Q: The target is a type II toxin-antitoxin system RelE/ParE family toxin from Pseudomonadota.

Target sequence: MPPVPIRVRPRARRDIDAAFGHYLGEAGVEVALHFADEVEQALHLLARQPGLGSHRHAAWLRWPALRSWPLRPWPYVVLYQQLQDHLDIVRVLHTARDIAASLAGADDQG

Starting binder sequence: MPVNLKRLKKAFRSPEVKSNPRLLQEAINFLEFLLYNGDDDEDDEDGFLTEEDREELEELLNELEDAYYELV

Co-folded model of the target and the binder:
């Protein structure tokens, strides 16, 4: 199947950048770059197979199209949806974080 | 807004990265991701990168690509 175009929301890019910065500060540049590489590999995979992620968060977030893909072995999850003409990367969040609060904008968005 | 650009530039310009083709390639890939992935609109009010940030990252990308060429 041809891959769908990917659009990474500015907020998701900020999520990835923040996680990169965390690993850069805590573990060094090699670990941070490996994380970034794993994110890119995951996005590439999801572009080819958008249906891989589960709907585990969709019902209680009242967002039926939302899918979740874990970034193993990292403690992050990619939240995304397939729209008519592209894959929409909504957030990349730490799995110990309150996903509902983060999507509701409790951190940065009103 | 990217992670502190000064920290990123310092890390990517380090001997650890610049002398290692694998880390250089990974750094180049990440810079390309930040610059080109999903940024469809110059007039993006919620944009991740300002024009100034983009120019700084492009300069760093060119620098790392030159370094990579010299190693291979």
């Amino acid at each position: 199947m041809p891959p769908v175009p990917i659009r990474v929301r500015p907020r998701a890019r900020r999520d990835i950048d923040a996680a990169f910065g965390h690993y850069l500060g805590e573990a060094g540049v090699e670990v941070a770059l490996h994380f970034a590489d794993e994110v890119e590999q995951a996005l590439h995979l999801l572009a080819r197979q958008p249906g891989l992620g589960s709907h585990r968060h969709a019902a209680w977030l009242r967002w039926p199209a939302l899918r979740s893909w874990p970034l193993r072995p990292w403690p992050y999850v990619v939240l995304y949806q397939q729209l008519q003409d592209h894959l929409d990367i909504v957030r990349v969040l730490h799995t110990a974080r309150d996903i509902a609060a983060s999507l509701a904008g409790a951190d940065d968005q009103g | 807004m990217p992670v502190n650009l000064k920290r990123l530039k310092k890390a990517f310009r380090s001997p650890e990265v610049k002398s290692n083709p694998r880390l250089l390639q990974e750094a180049i890939n990440f810079l390309e991701f930040l610059l080109y992935n999903g940024d469809d609109d110059e007039d993006d009010e919620d944009g991740f990168l300002t024009e100034e940030d983009r120019e700084e990252l492009e300069e760093l990308l060119n620098e790392l690509e030159d370094a990579y060429y010299e190693l291979v």

All structures and binding changes here are computed, and none is confirmed by measurement.

Say whether R7A with D39V raises predicted binding.

A: It does, so both replacements enter the reference, the best design so far. The binder's Arg7 hydrogen-bonds to the backbone of target Gly21, while Ala7 only grazes target Leu24. Binder Asp39 hardly engages the target, but Val39 lies against its Ile6 and Arg7, and binder Asn37 and Asp44 gain contacts with target Arg13. Added nonpolar contact may help, though neither replacement is tested alone.

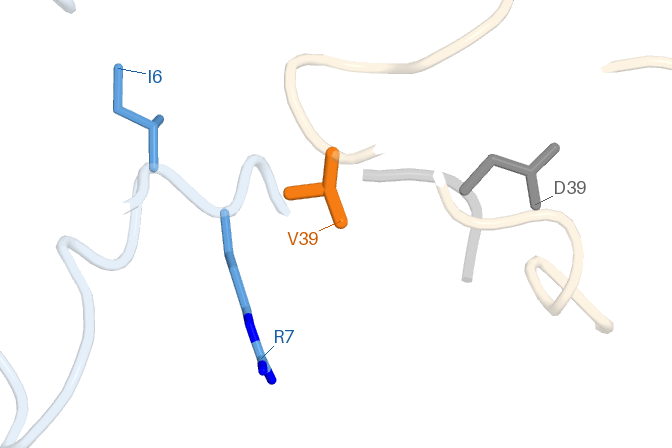
D39V near target Ile6 and Arg7, with the old binder laid onto the new pose, the old side chain gray, the new one orange and target residues blue. Throughout, dashed lines are the polar contacts of just the one model drawn; the text follows the consensus of the predictions, so the two can differ.

Q: What is the expected binding outcome of D40E?

A: Probably diminished binding, so the reference stays. Neither acid makes steady target contact from this binder loop. Elsewhere, contacts with target Val8, Arg13 and Arg7 are lost, so the longer side chain may unsettle the loop indirectly.

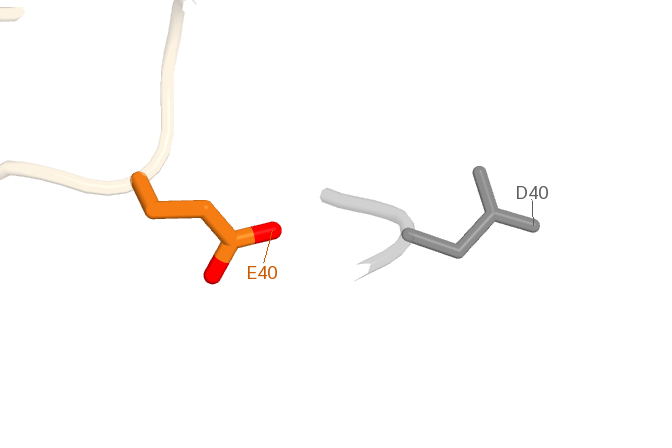
D40E, with the old binder laid onto the new pose and no target residue close enough to draw.

Q: With L23V and F30L, is the binder predicted to hold onto the target as well as before?

A: No, far less well, and it has no reliable placement. In the reference's third helix, Leu23 rests on target Glu30 and Leu33, and Phe30 on target Phe20 and Ala36. Both replacements shrink a buried-looking contact and could leave gaps, but their effects cannot be separated.

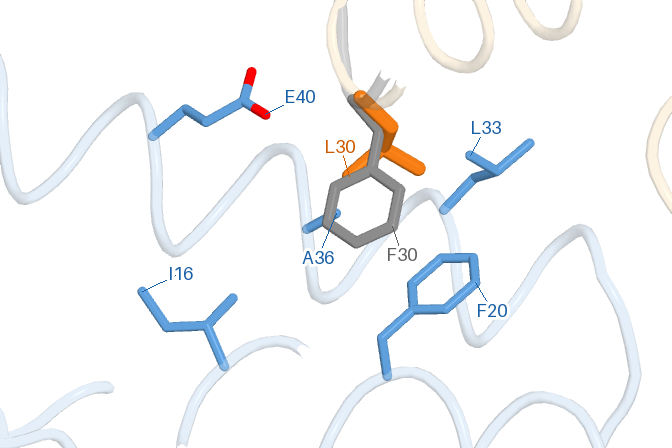
F30L laid onto the earlier pose, among target Ile16, Phe20, Leu33, Ala36 and Glu40.

Q: Say what A11Y with D44N does to the modelled interaction.

A: It loosens it greatly, leaving no dependable pose. The binder's Ala11, in the first helix, fits against target Leu24 and Val29, where tyrosine may be too bulky. Asn44 also removes the charge behind the binder loop's salt bridge to target Arg13.

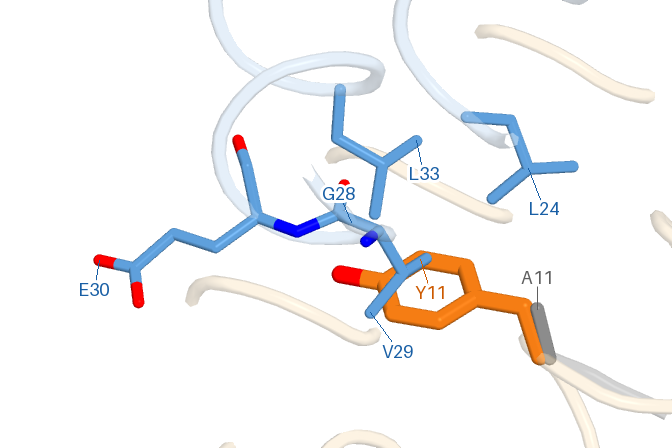
A11Y laid onto the earlier pose, near target Leu24, Val29, Glu30 and Leu33.

Q: Do R22E and D44T raise predicted binding?

A: They don't; binding is about flat, and neither is kept. The binder gives up Arg22's salt bridge to target Glu30 and Asp44's to target Arg13, while its Glu26 gains a hydrogen bond to target His34. Those bridges appear dispensable, which casts suspicion on A11Y in the previous candidate.

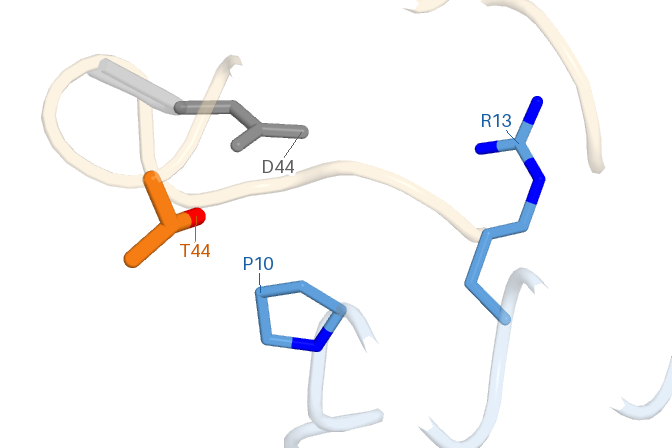
D44T near target Pro10 and Arg13.

Q: What binding outcome is expected from V17R with F33W?

A: Probably much diminished binding, with no trustworthy pose. Binder Val17, in the second helix, touches target Val29, and binder Phe33, in the third, touches target Val8 and Ile16. A long charged side chain or a larger ring could each disrupt these nonpolar fits.

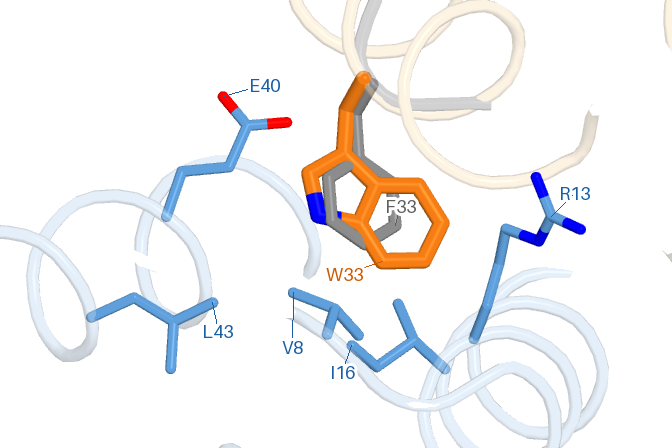
F33W laid onto the earlier pose, among target Val8, Arg13, Ile16, Glu40 and Leu43.

Q: Does the F12Y variant hold on as well in the predictions?

A: No, it holds on far less well. The binder's Phe12, in the first helix, nestles among target Phe20, Val29 and Leu33. Tyr12 keeps only Leu33, the pose shifts, and loop contacts with target Arg13 and Asp17 disappear. This hydrophobic patch seems to have no place for an added hydroxyl.

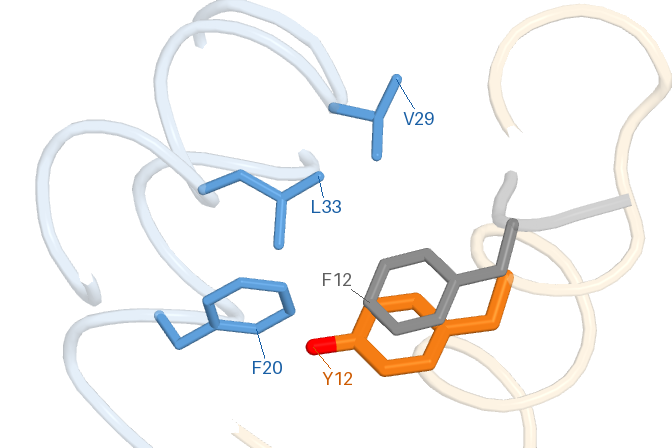
F12Y beside target Phe20, Val29 and Leu33.

Q: Say what A7V with A27G does to the computed interaction.

A: It loosens it. Binder Val7 makes fuller contact with target Leu24 than alanine does, but Gly27 nearly loses the hold that binder Ala27 has on target Leu33. Glycine also tends to destabilize helices, so its cost may outweigh any gain from valine.

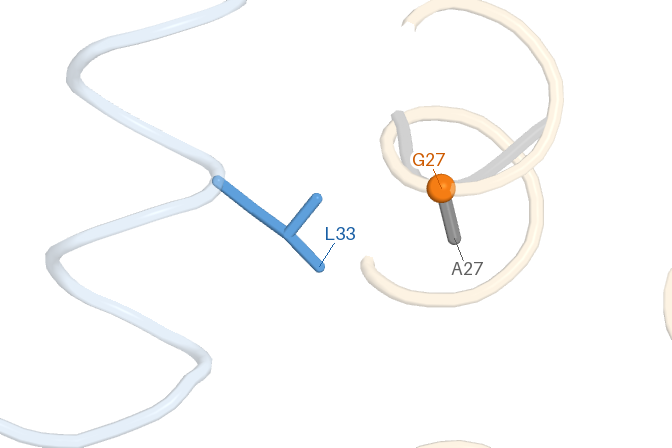
A27G beside target Leu33.

Q: Say whether A27F with N37Q raises predicted binding.

A: It doesn't; it lowers it sharply, and the binder's position becomes uncertain. Binder Ala27 sits close against target Leu33, where a phenyl ring may not fit. The loop's Asn37, which touches target Arg13, changes too, so the cause remains open.

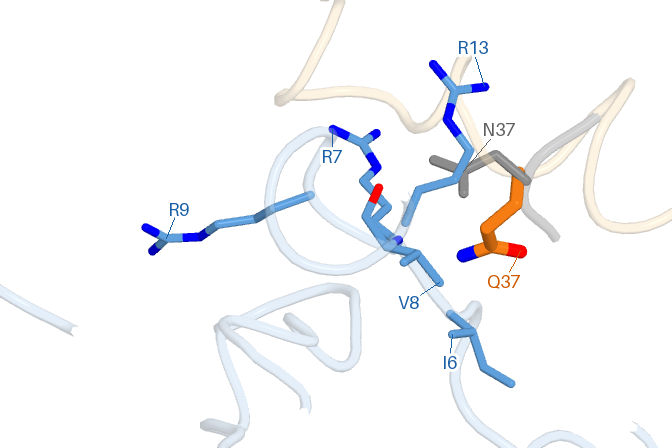
N37Q laid onto the earlier pose, near target Ile6, Arg7, Val8, Arg9 and Arg13.

Q: What is the expected outcome of L34Y?

A: Probably diminished binding. The binder's Leu34, in the third helix, only brushes target Arg13 and Asp17, whereas Tyr34 hydrogen-bonds to both. However, binder Arg22, Asn37 and Val39 lose contacts, suggesting that the larger side chain is accommodated at the expense of the wider fit.

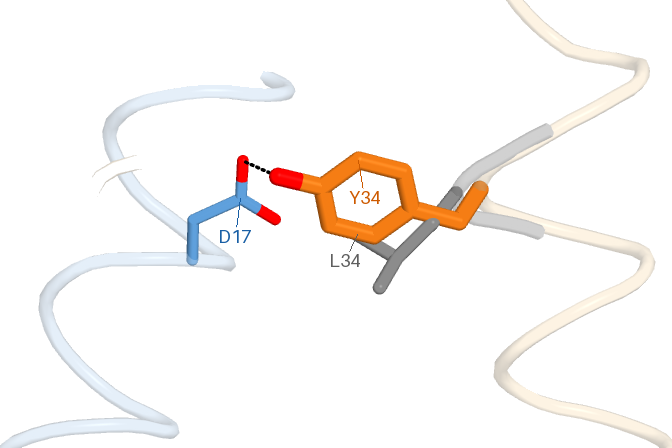
L34Y beside target Asp17.

Q: Is the F33Y variant predicted to hold on as well as before?

A: No, it holds on less well. Binder Tyr33 keeps target Ile16, adds Arg13 and hydrogen-bonds to Asp17, but leaves Val8. Salt bridges elsewhere also go. The hydroxyl may draw the ring away from a nonpolar site that phenylalanine suits.

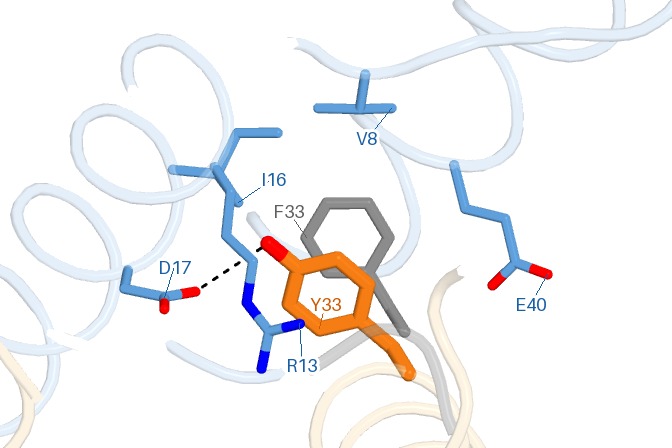
F33Y among target Val8, Arg13, Ile16, Asp17 and Glu40.

Q: Say what L8M with N37E does to the predicted interaction.

A: It tightens it, and this candidate becomes the reference. In the binder's first helix, Met8 settles against target Phe20, which Leu8 scarcely reaches. Binder Glu37 replaces asparagine's simple contact with a hydrogen bond from its backbone to target Arg13. Binder Phe33 bonds likewise and regains target Glu40 and Leu43, although Val39 and Asp44 lose contacts. Flexible methionine and an acid near arginine are both plausible contributors.

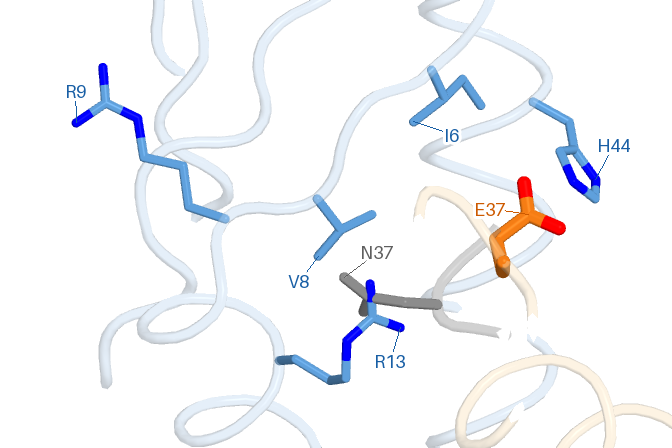
N37E among target Ile6, Val8, Arg9, Arg13 and His44.

Q: Does F30K raise computed binding?

A: It doesn't; it lowers it greatly. Binder Lys30 keeps target Phe20 and forms a salt bridge with Asp17, but leaves Ala36. Binder Val3 and Phe48 meanwhile lose interactions with that same Asp17. The bridge apparently cannot repay putting a flexible, charged chain where a flat ring fits.

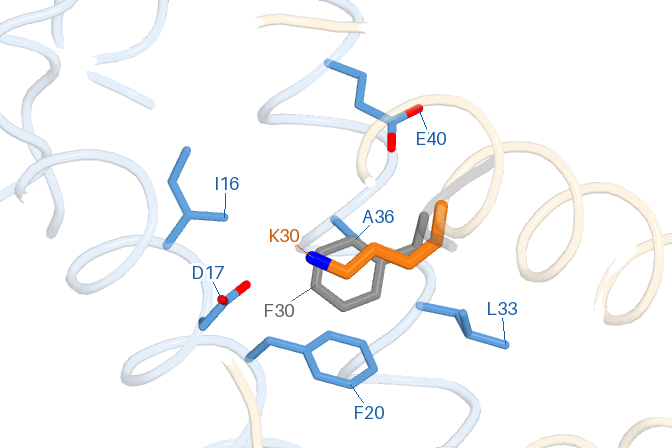
F30K among target Ile16, Asp17, Phe20, Leu33, Ala36 and Glu40.

Q: What is the expected binding outcome of E26K?

A: Probably improved binding, and it joins the reference. The binder's Glu26, in the third helix, lies against target Leu33 and Asp37, uncomfortably near the latter's negative charge. Lys26 keeps both contacts and turns the likely repulsion into a salt bridge. Binder Phe30 also reaches target Ile16.

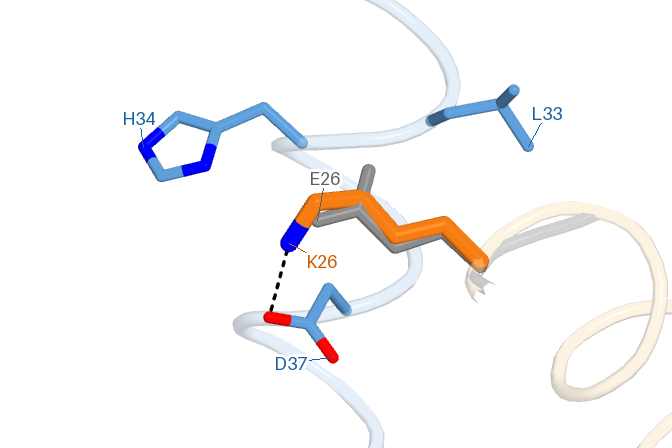
E26K beside target Leu33, His34 and Asp37.

Q: Does the F12D variant still hold on as well in the model?

A: No, it holds on less well. Binder Asp12 loses target Phe20 and barely reaches Val29 and Leu33. A short, charged side chain presumably cannot cover this hydrophobic patch.

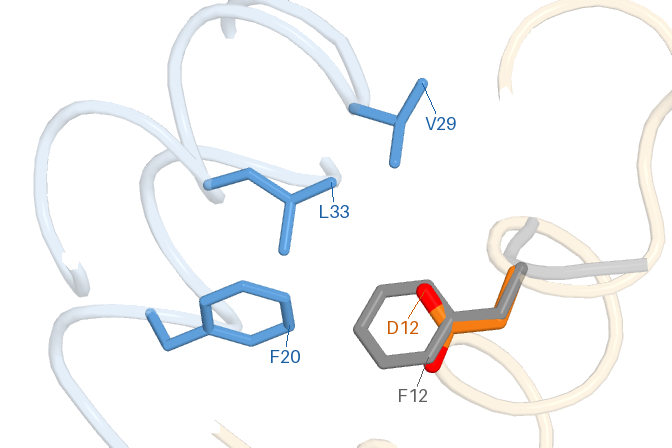
F12D beside target Phe20, Val29 and Leu33.

Q: Say what F30H with A67R does to the predicted interaction.

A: Nothing notable; the interaction holds, and the reference is unchanged. Binder His30 keeps target Phe20 and Ala36, trading Ile16 for a hydrogen bond to Glu40. Its flat ring seems an adequate substitute. Position 67, in the binder's fourth helix, has no steady target contact either way.

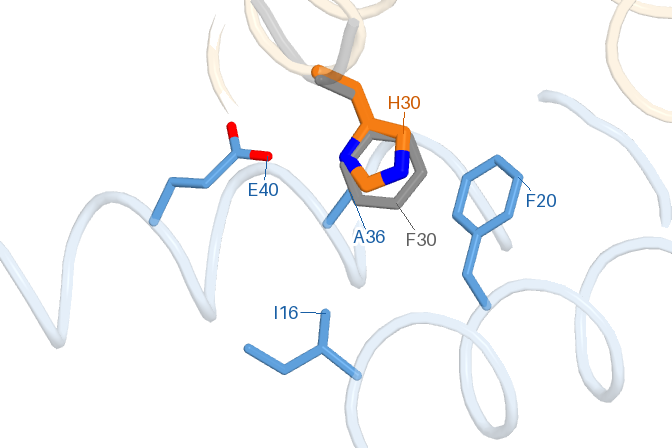
F30H among target Ile16, Phe20, Ala36 and Glu40.

Q: Say whether E56L raises predicted binding.

A: It doesn't; binding is essentially flat, so it is not kept. Neither side chain engages the target from the binder's fourth helix. Binder Phe30 loses target Ile16 at no evident cost.

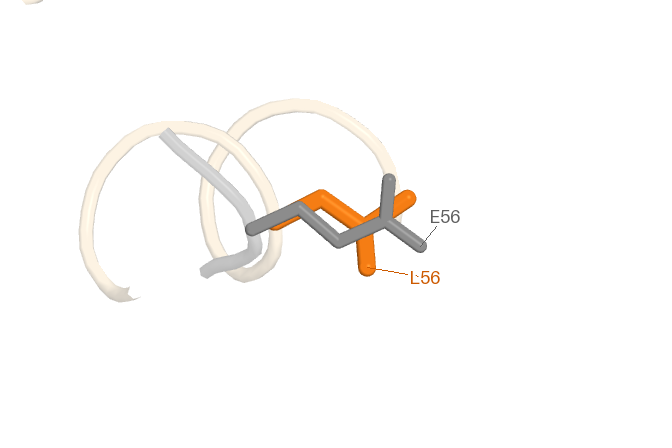
E56L, with no target residue close enough to draw.

Q: What outcome is expected from F30H with N62S?

A: Probably unchanged binding, so the reference stands. Binder His30 again touches target Phe20 and Ala36 and bonds to Glu40, while binder position 62 stays off the interface. The repeat supports the idea that ring shape matters at position 30.

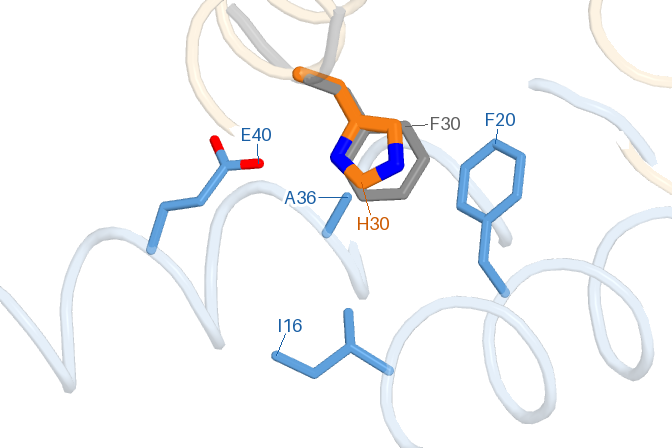
F30H beside target Ile16, Phe20, Ala36 and Glu40.

Q: With F12E and D40M, is the binder predicted to hold on as well as before?

A: No, it holds on less well. Binder Glu12 loses target Val29 and only skims Phe20 and Leu33. In this reference, binder Asp40 forms a salt bridge with target Arg7, which Met40 reduces to simple contact. Either loss could matter, though the first echoes F12D.

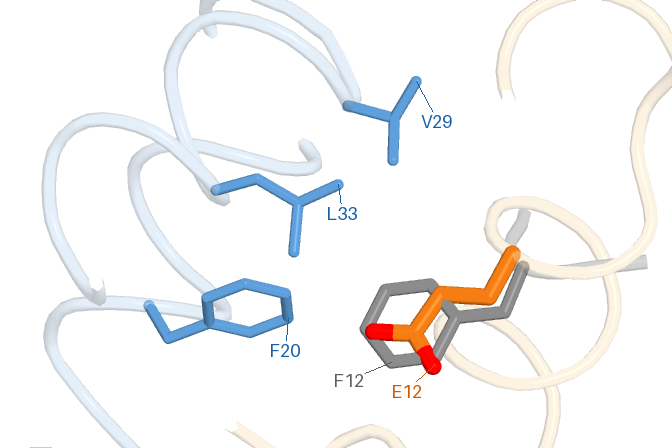
F12E beside target Phe20, Val29 and Leu33.

Q: Which design is best overall, and what does this target want?

A: The best carries R7A, L8M, E26K, N37E and D39V, and is predicted to bind far better than the start, with a confidently modelled interface.

Final sequence: MPVNLKAMKKAFRSPEVKSNPRLLQKAINFLEFLLYEGVDDEDDEDGFLTEEDREELEELLNELEDAYYELV

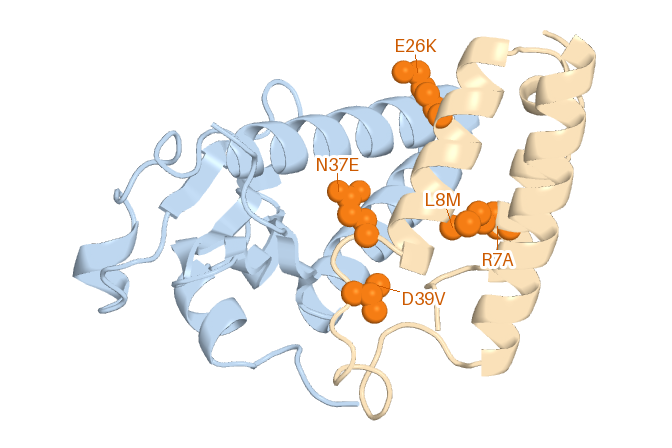
The final complex, with the target pale blue, the binder pale orange and side chains that differ from the start as orange spheres.

The predictions favor close nonpolar cover of target Phe20, Leu24, Val29 and Leu33. On the binder, that means phenylalanine at 12, supported by Met8, Val17, Leu23 and small alanines at 11 and 27, though these supporting positions are only changed in pairs. Binder position 30 seems to need a flat ring, phenylalanine or histidine, and position 33 prefers phenylalanine against target Val8, Ile16 and Leu43.

Around this core, they favor complementary charge: binder Lys26 opposite target Asp37, and an acidic binder loop with Glu37 near target Arg13 and His44, and Asp40 at target Arg7. The tested fourth-helix positions seem to matter little.

They disfavor polar groups at binder position 12, lysine at 30, tyrosine at 33 or 34, glutamate at 40 and probably bulk at 11 or 27. A new hydrogen bond or salt bridge appears worthwhile only when the surrounding fit survives.